# A nanobody against ribonuclease P protein component 2

The starting design was a nanobody (VHH) of 114 residues, modelled with its three CDR loops against a helix and the adjoining loop of ribonuclease P protein component 2 from unclassified Thermoplasmata. All structures and binding effects described here were computed, and none should be taken as an experimental finding.

Target sequence: MLVIIKEGRRRRYIGFEVKPLKDVCFTKKQIIEEIQKKCPLIFEKDCKEADIYLIKYNDEKGIVRCKHTDKETTIKLLKSINKISNKKVTIETLGTSGTIKSLVRKHIKK

Starting nanobody: QVQLVESGGGLVQAEGSLRLSCLVSGDISTEYLIGWYRQAPGKQREFVARIIGESNIKYADSVRGRFTISKDNSKKTLYLQMGSLQPEDTAVYYCRLLYRRSYWGQGTQVTVSS

Residues are numbered sequentially along each chain, without an antibody numbering scheme. CDR3 made most of the initial contacts. Its Leu98 lay against target Pro40, Lys45 and Asp46, and Tyr99 rested on target Lys37. Arg100 stretched across Glu33, Gln36 and Lys37 of the target helix, forming a salt bridge with the glutamate. Arg96 paired with target Glu49, and Ser102 formed a hydrogen bond to target Asp46. The other two loops met at target Glu44, which touched Leu33 of CDR1 and formed a salt bridge with Arg50 of CDR2.

Each mutant was made from, and compared with, the best design so far, called the current lead.

## The target's acidic loop and neighbouring helix

Our model estimated that Ser102→Ile diminished binding. The serine had been hydrogen bonded to target Asp46, whereas isoleucine offered that carboxylate only a larger hydrocarbon side chain. Loss of the polar partner was a plausible cause, although the mutant could not be placed reliably on the target. The starting design remained the lead.

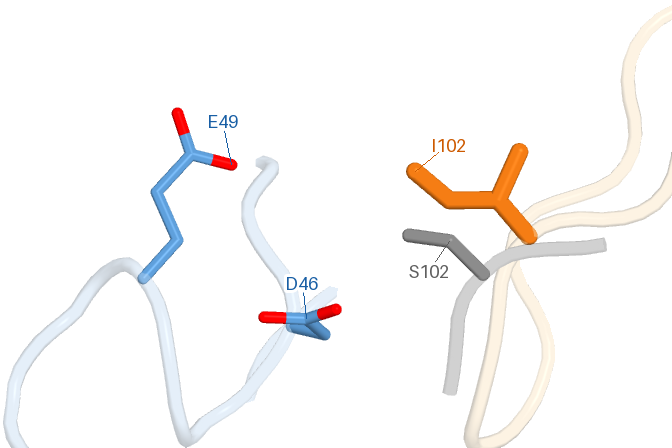
Ser102→Ile beside target Asp46 and Glu49, with the old side chain in gray, the new one in orange and target residues in blue. Throughout, dashed lines are the polar contacts of just the one model drawn; some don't hold up in repeat predictions, and the text doesn't count them.

For the Leu33→Met mutant, the predicted strength of binding persisted at about the same level. Methionine leaned on target Glu44 as leucine had, so a longer, more flexible nonpolar chain apparently did the same job. The edit was not kept.

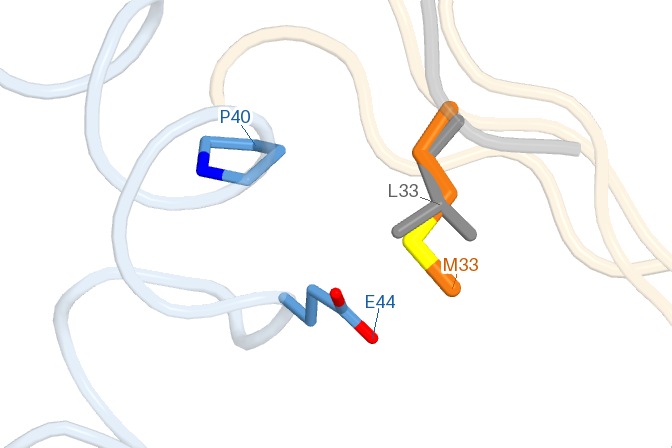
Leu33→Met with target Pro40 and Glu44.

Following Tyr99→Ile/Arg100→His, the nanobody was predicted to bind more weakly, and both edits were dropped. The original residues had both lain against the target helix. Isoleucine lacked the broad ring that had met target Lys37, while histidine, shorter than arginine and mostly uncharged, was unlikely to preserve the salt bridge to target Glu33. No dependable bound structure emerged, and the effects of the two edits could not be separated.

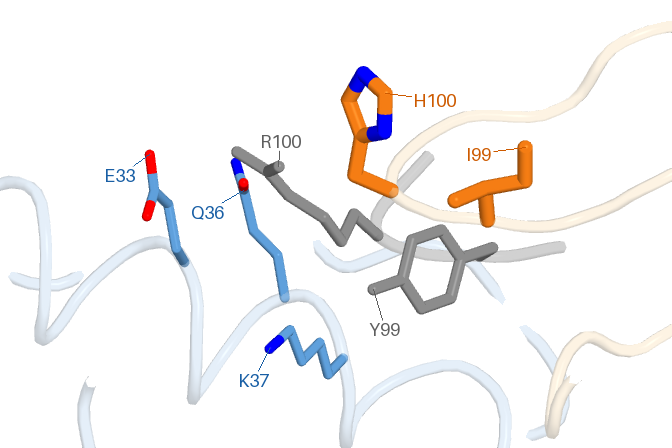
Tyr99→Ile/Arg100→His with target Glu33, Gln36 and Lys37.

In silico, the affinity of the Arg50→His mutant was on par with that of the current lead. Histidine still touched target Glu44, and the salt bridge to that residue passed to binder Lys58, which may have compensated for the missing arginine. Meanwhile, binder Leu98 lost contact with target Asp46, and binder Arg100 with target Gln36. Arg50 was retained.

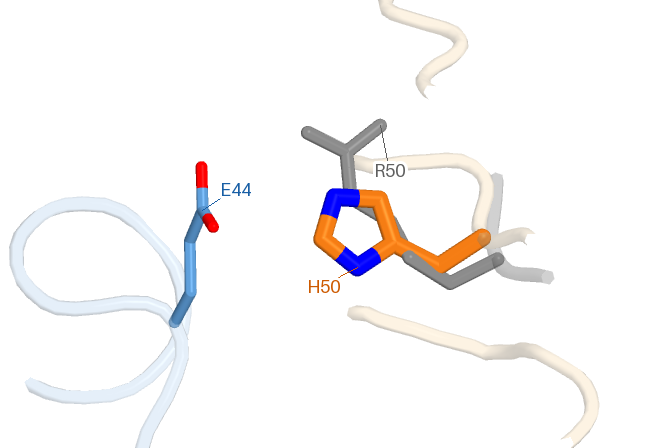
Arg50→His with target Glu44.

Our model estimated that Leu33→Lys weakened binding. A positive charge might have seemed a natural partner for target Glu44, but the mutant gave no trustworthy pose in which to look for such a pair. Because methionine had been tolerated, the charge was a likelier problem than the length, perhaps because it is costly to strip water from an ammonium group. Leucine stayed in the lead.

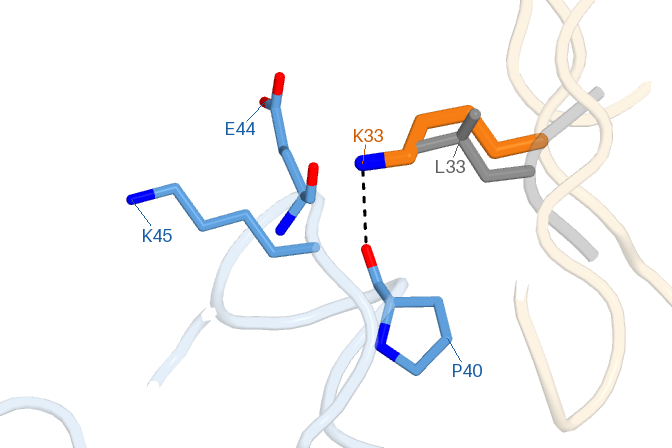
Leu33→Lys with target Pro40, Glu44 and Lys45.

For the Leu98→Asn mutant, the computed strength of binding shrank, and the edit was discarded. Leucine had nestled against target Pro40, Lys45 and Asp46, where the helix gave way to the loop. A polar amide was probably a poor substitute against the proline ring, though the new contacts were too uncertain to describe.

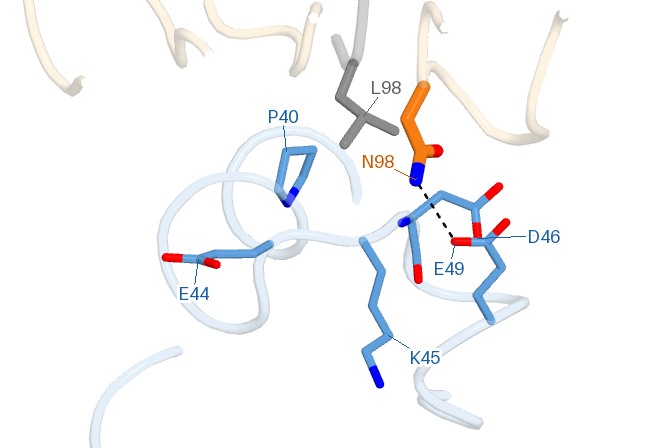
Leu98→Asn with target Pro40, Glu44, Lys45, Asp46 and Glu49.

## CDR1 and the end of CDR3

Following Ser29→Asp, the nanobody was predicted to bind more strongly. The serine had made no consistent contact, whereas aspartate just grazed target Lys37, and binder Glu31 now settled against target Leu41. Attraction between the new carboxylate and the lysine offered a reasonable explanation, despite their light contact. This mutant became the current lead.

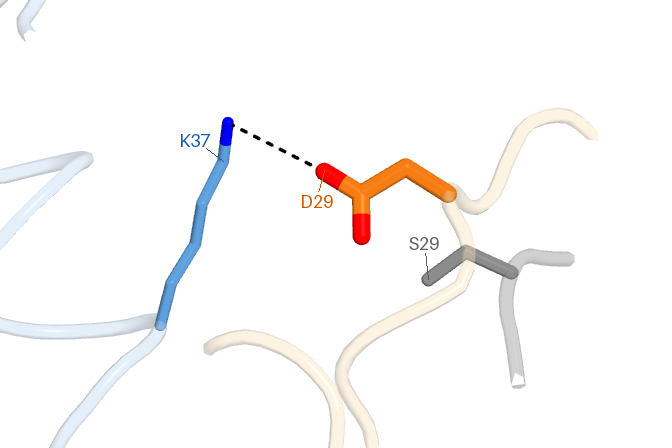
Ser29→Asp with target Lys37.

In silico, the affinity of the Ser102→Thr mutant improved over that of the current lead. In that lead, serine held target Asp46 through both a side-chain and a backbone hydrogen bond, and threonine preserved both. These contacts therefore did not explain the gain, although branching may have steadied the hydroxyl. Thr102 was carried forward, and in the resulting model binder Asp29 formed a salt bridge with target Lys37.

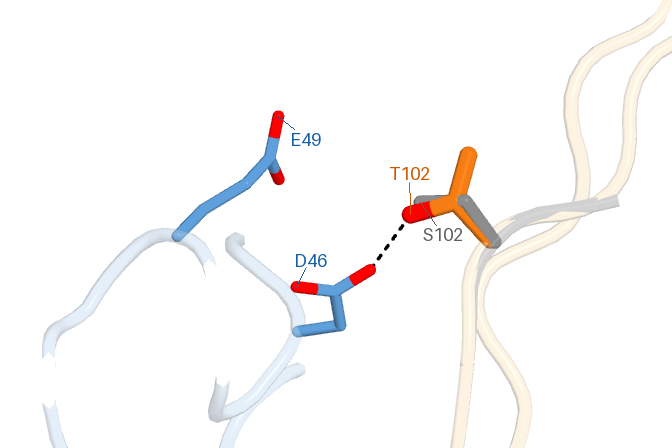
Ser102→Thr with target Asp46 and Glu49.

Our model estimated that Asp29→Gln/Thr102→Ser greatly diminished binding. Neutral glutamine gave up the salt bridge to target Lys37 and found no lasting partner, while serine kept the hydrogen bonds to target Asp46. Binder Glu31 also lost a salt bridge to target Lys38, and binder Ile52 left target Leu41, although binder Leu98 gained contact with Asp46. Serine had already ranked below threonine, and the missing charge probably added to the cost, but the glutamine edit was not tested alone. Neither edit was kept.

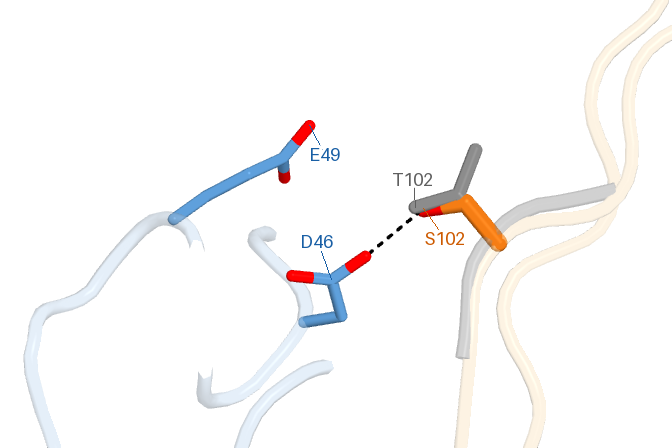
The Thr102→Ser edit with target Asp46 and Glu49.

For the Tyr32→Thr mutant, the predicted strength of binding fell. Both side chains only brushed target Leu41, but the neighbouring binder Glu31 lost its salt bridge to target Lys38. The aromatic ring may have helped indirectly by supporting the shape of CDR1. Tyrosine was retained.

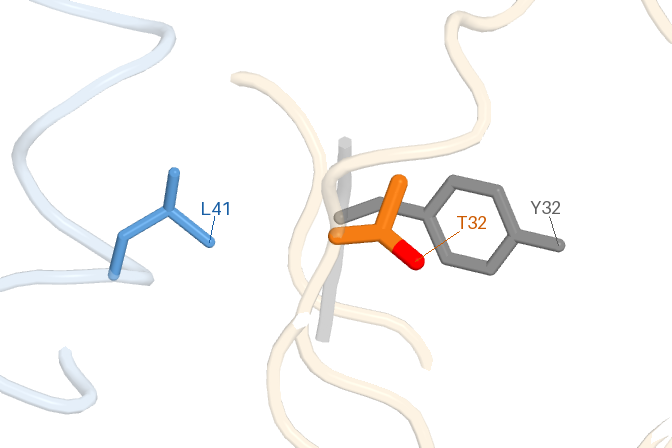
Tyr32→Thr with target Leu41.

## The helix face around target Lys37

Following Arg100→Phe/Arg101→Asn, the nanobody was expected to bind more strongly. Phenylalanine covered the same target residues as arginine, Glu33, Gln36 and Lys37, without the salt bridge. At binder position 101, both old and new residues made only glancing contact with target Asp46. The binder also lost the salt bridge from its Glu31 to target Lys38 and the backbone hydrogen bond from its Thr102 to Asp46.

A flat ring may have suited the hydrocarbon portions of the helix side chains, or removing two positive charges may have eased the approach to a lysine-rich surface. Neither edit could be credited alone, and both entered the current lead.

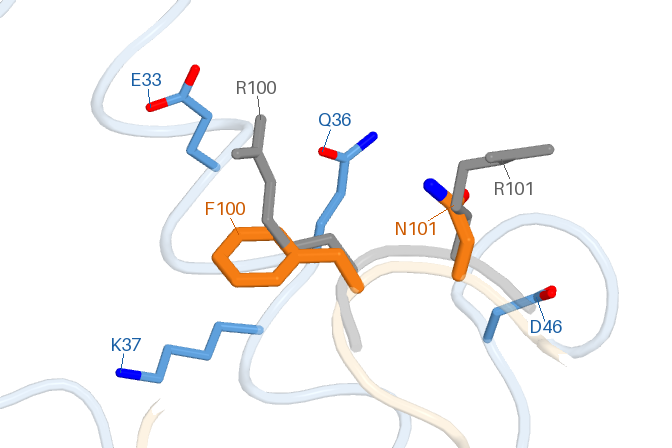
Arg100→Phe/Arg101→Asn with target Glu33, Gln36, Lys37 and Asp46.

In silico, the affinity of the Asp29→Pro mutant declined sharply relative to the current lead. The salt bridge to target Lys37 disappeared, proline made no stable contact in its place, and binder Ile52 parted from target Leu41. Besides removing the charge, proline restricted the backbone and may have distorted CDR1. The edit was rejected.

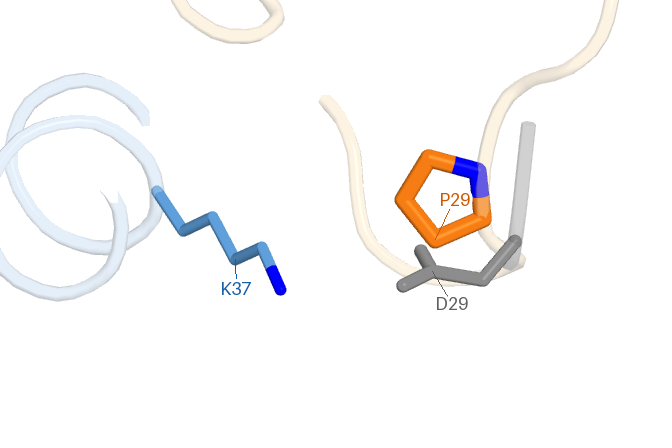
Asp29→Pro with target Lys37.

Our model estimated that Asp29→Glu reduced binding. Glutamate carried the same charge on a chain one methylene longer, yet it did not hold target Lys37. New contacts failed to make up the difference: binder Thr30 met Lys37, binder Glu31 met target Leu41, and binder Thr102 regained its backbone hydrogen bond to target Asp46. The placement of the carboxylate thus appeared to matter along with its charge, and Asp29 stayed.

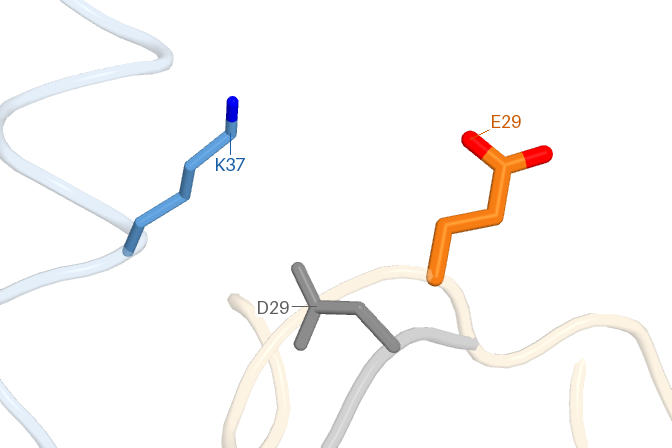
Asp29→Glu with target Lys37.

## CDR3 and target Asp46

For the Thr102→Val mutant, the modelled strength of binding shrank markedly. Valine had nearly the shape of threonine, with a methyl in place of the hydroxyl, so the comparison largely isolated that group. The hydrogen bond to target Asp46 gave way to a marginal contact, and binder Arg96 lost its salt bridge to target Glu49. Together with the earlier isoleucine mutant, this suggested that branching was of little use without the hydroxyl. Threonine was retained.

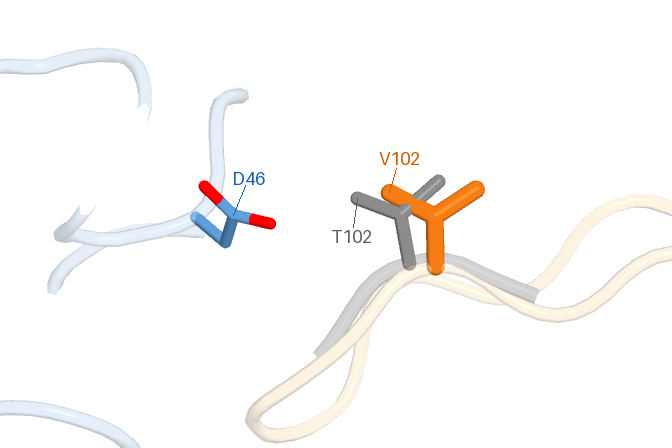
Thr102→Val with target Asp46.

Following Phe100→Trp/Thr102→Asn, the nanobody was predicted to bind far more weakly. Tryptophan may have been too bulky for the place phenylalanine occupied on the target helix, or asparagine may have presented its hydrogen bond donor at an unsuitable angle to target Asp46. With two edits and no reliable pose, the cause remained open. The lead was unchanged.

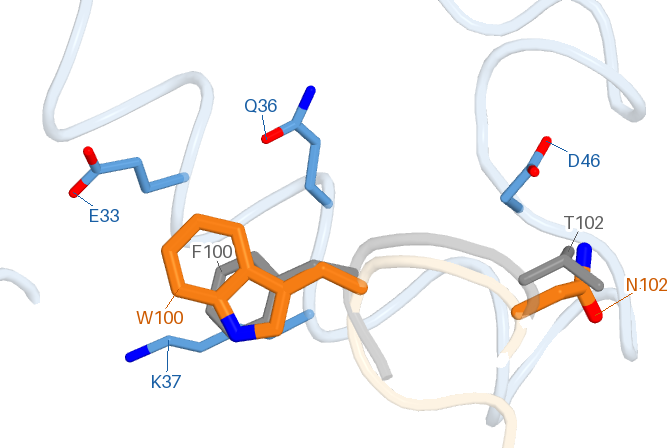
Phe100→Trp/Thr102→Asn with target Glu33, Gln36, Lys37 and Asp46.

## The junction of helix and loop

In silico, the affinity of the Leu33→Val mutant improved over that of the current lead. Leucine had rested on charged target Glu44, whereas the shorter valine sat against target Pro40 and Leu41. This match of nonpolar surfaces probably accounted for the gain, which came even though binder Arg96 lost its salt bridge to target Glu49. Valine was kept.

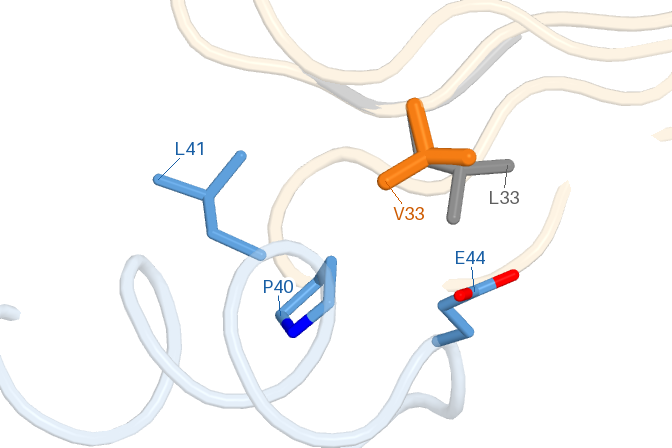
Leu33→Val with target Pro40, Leu41 and Glu44.

## The interface as a whole

The best design overall carried Ser29→Asp/Leu33→Val/Arg100→Phe/Arg101→Asn/Ser102→Thr. It was predicted to bind far better than the starting nanobody, and its interface was modelled with confidence.

Final nanobody: QVQLVESGGGLVQAEGSLRLSCLVSGDIDTEYVIGWYRQAPGKQREFVARIIGESNIKYADSVRGRFTISKDNSKKTLYLQMGSLQPEDTAVYYCRLLYFNTYWGQGTQVTVSS

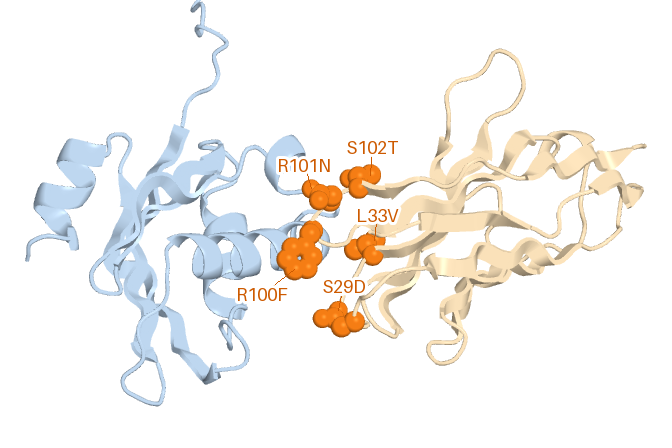
The final complex, with the target in pale blue, the binder in pale orange and the side chains that differ from the start as orange spheres.

Along the target helix, the predictions favored a short acidic side chain at binder position 29, where aspartate paired with target Lys37, and a compact nonpolar one at position 33, where valine met target Pro40 and Leu41. Binder Phe100, favored in combination with Asn101, covered target Glu33, Gln36 and Lys37. Nonpolar packing continued with binder Leu98 against target Pro40 and Glu44, and with the untested binder Ile52 against target Leu41 and Glu44.

At the target loop, the predictions favored a hydroxyl at binder position 102 to hydrogen bond with target Asp46, with threonine ahead of serine. Binder Arg50 supplied a salt bridge to target Glu44, although histidine was tolerated when binder Lys58 took over that pairing.

The predictions argued against glutamate or proline at binder position 29, threonine in place of Tyr32, lysine at 33, asparagine at 98, and valine or isoleucine at 102. Gln29, Ile99, His100, Trp100 and Asn102 were disfavored as parts of double mutants, so their individual costs remained unknown. Overall, the favored binder laid nonpolar side chains on the target helix and flanked them with closely fitted polar partners for target Lys37 and Asp46.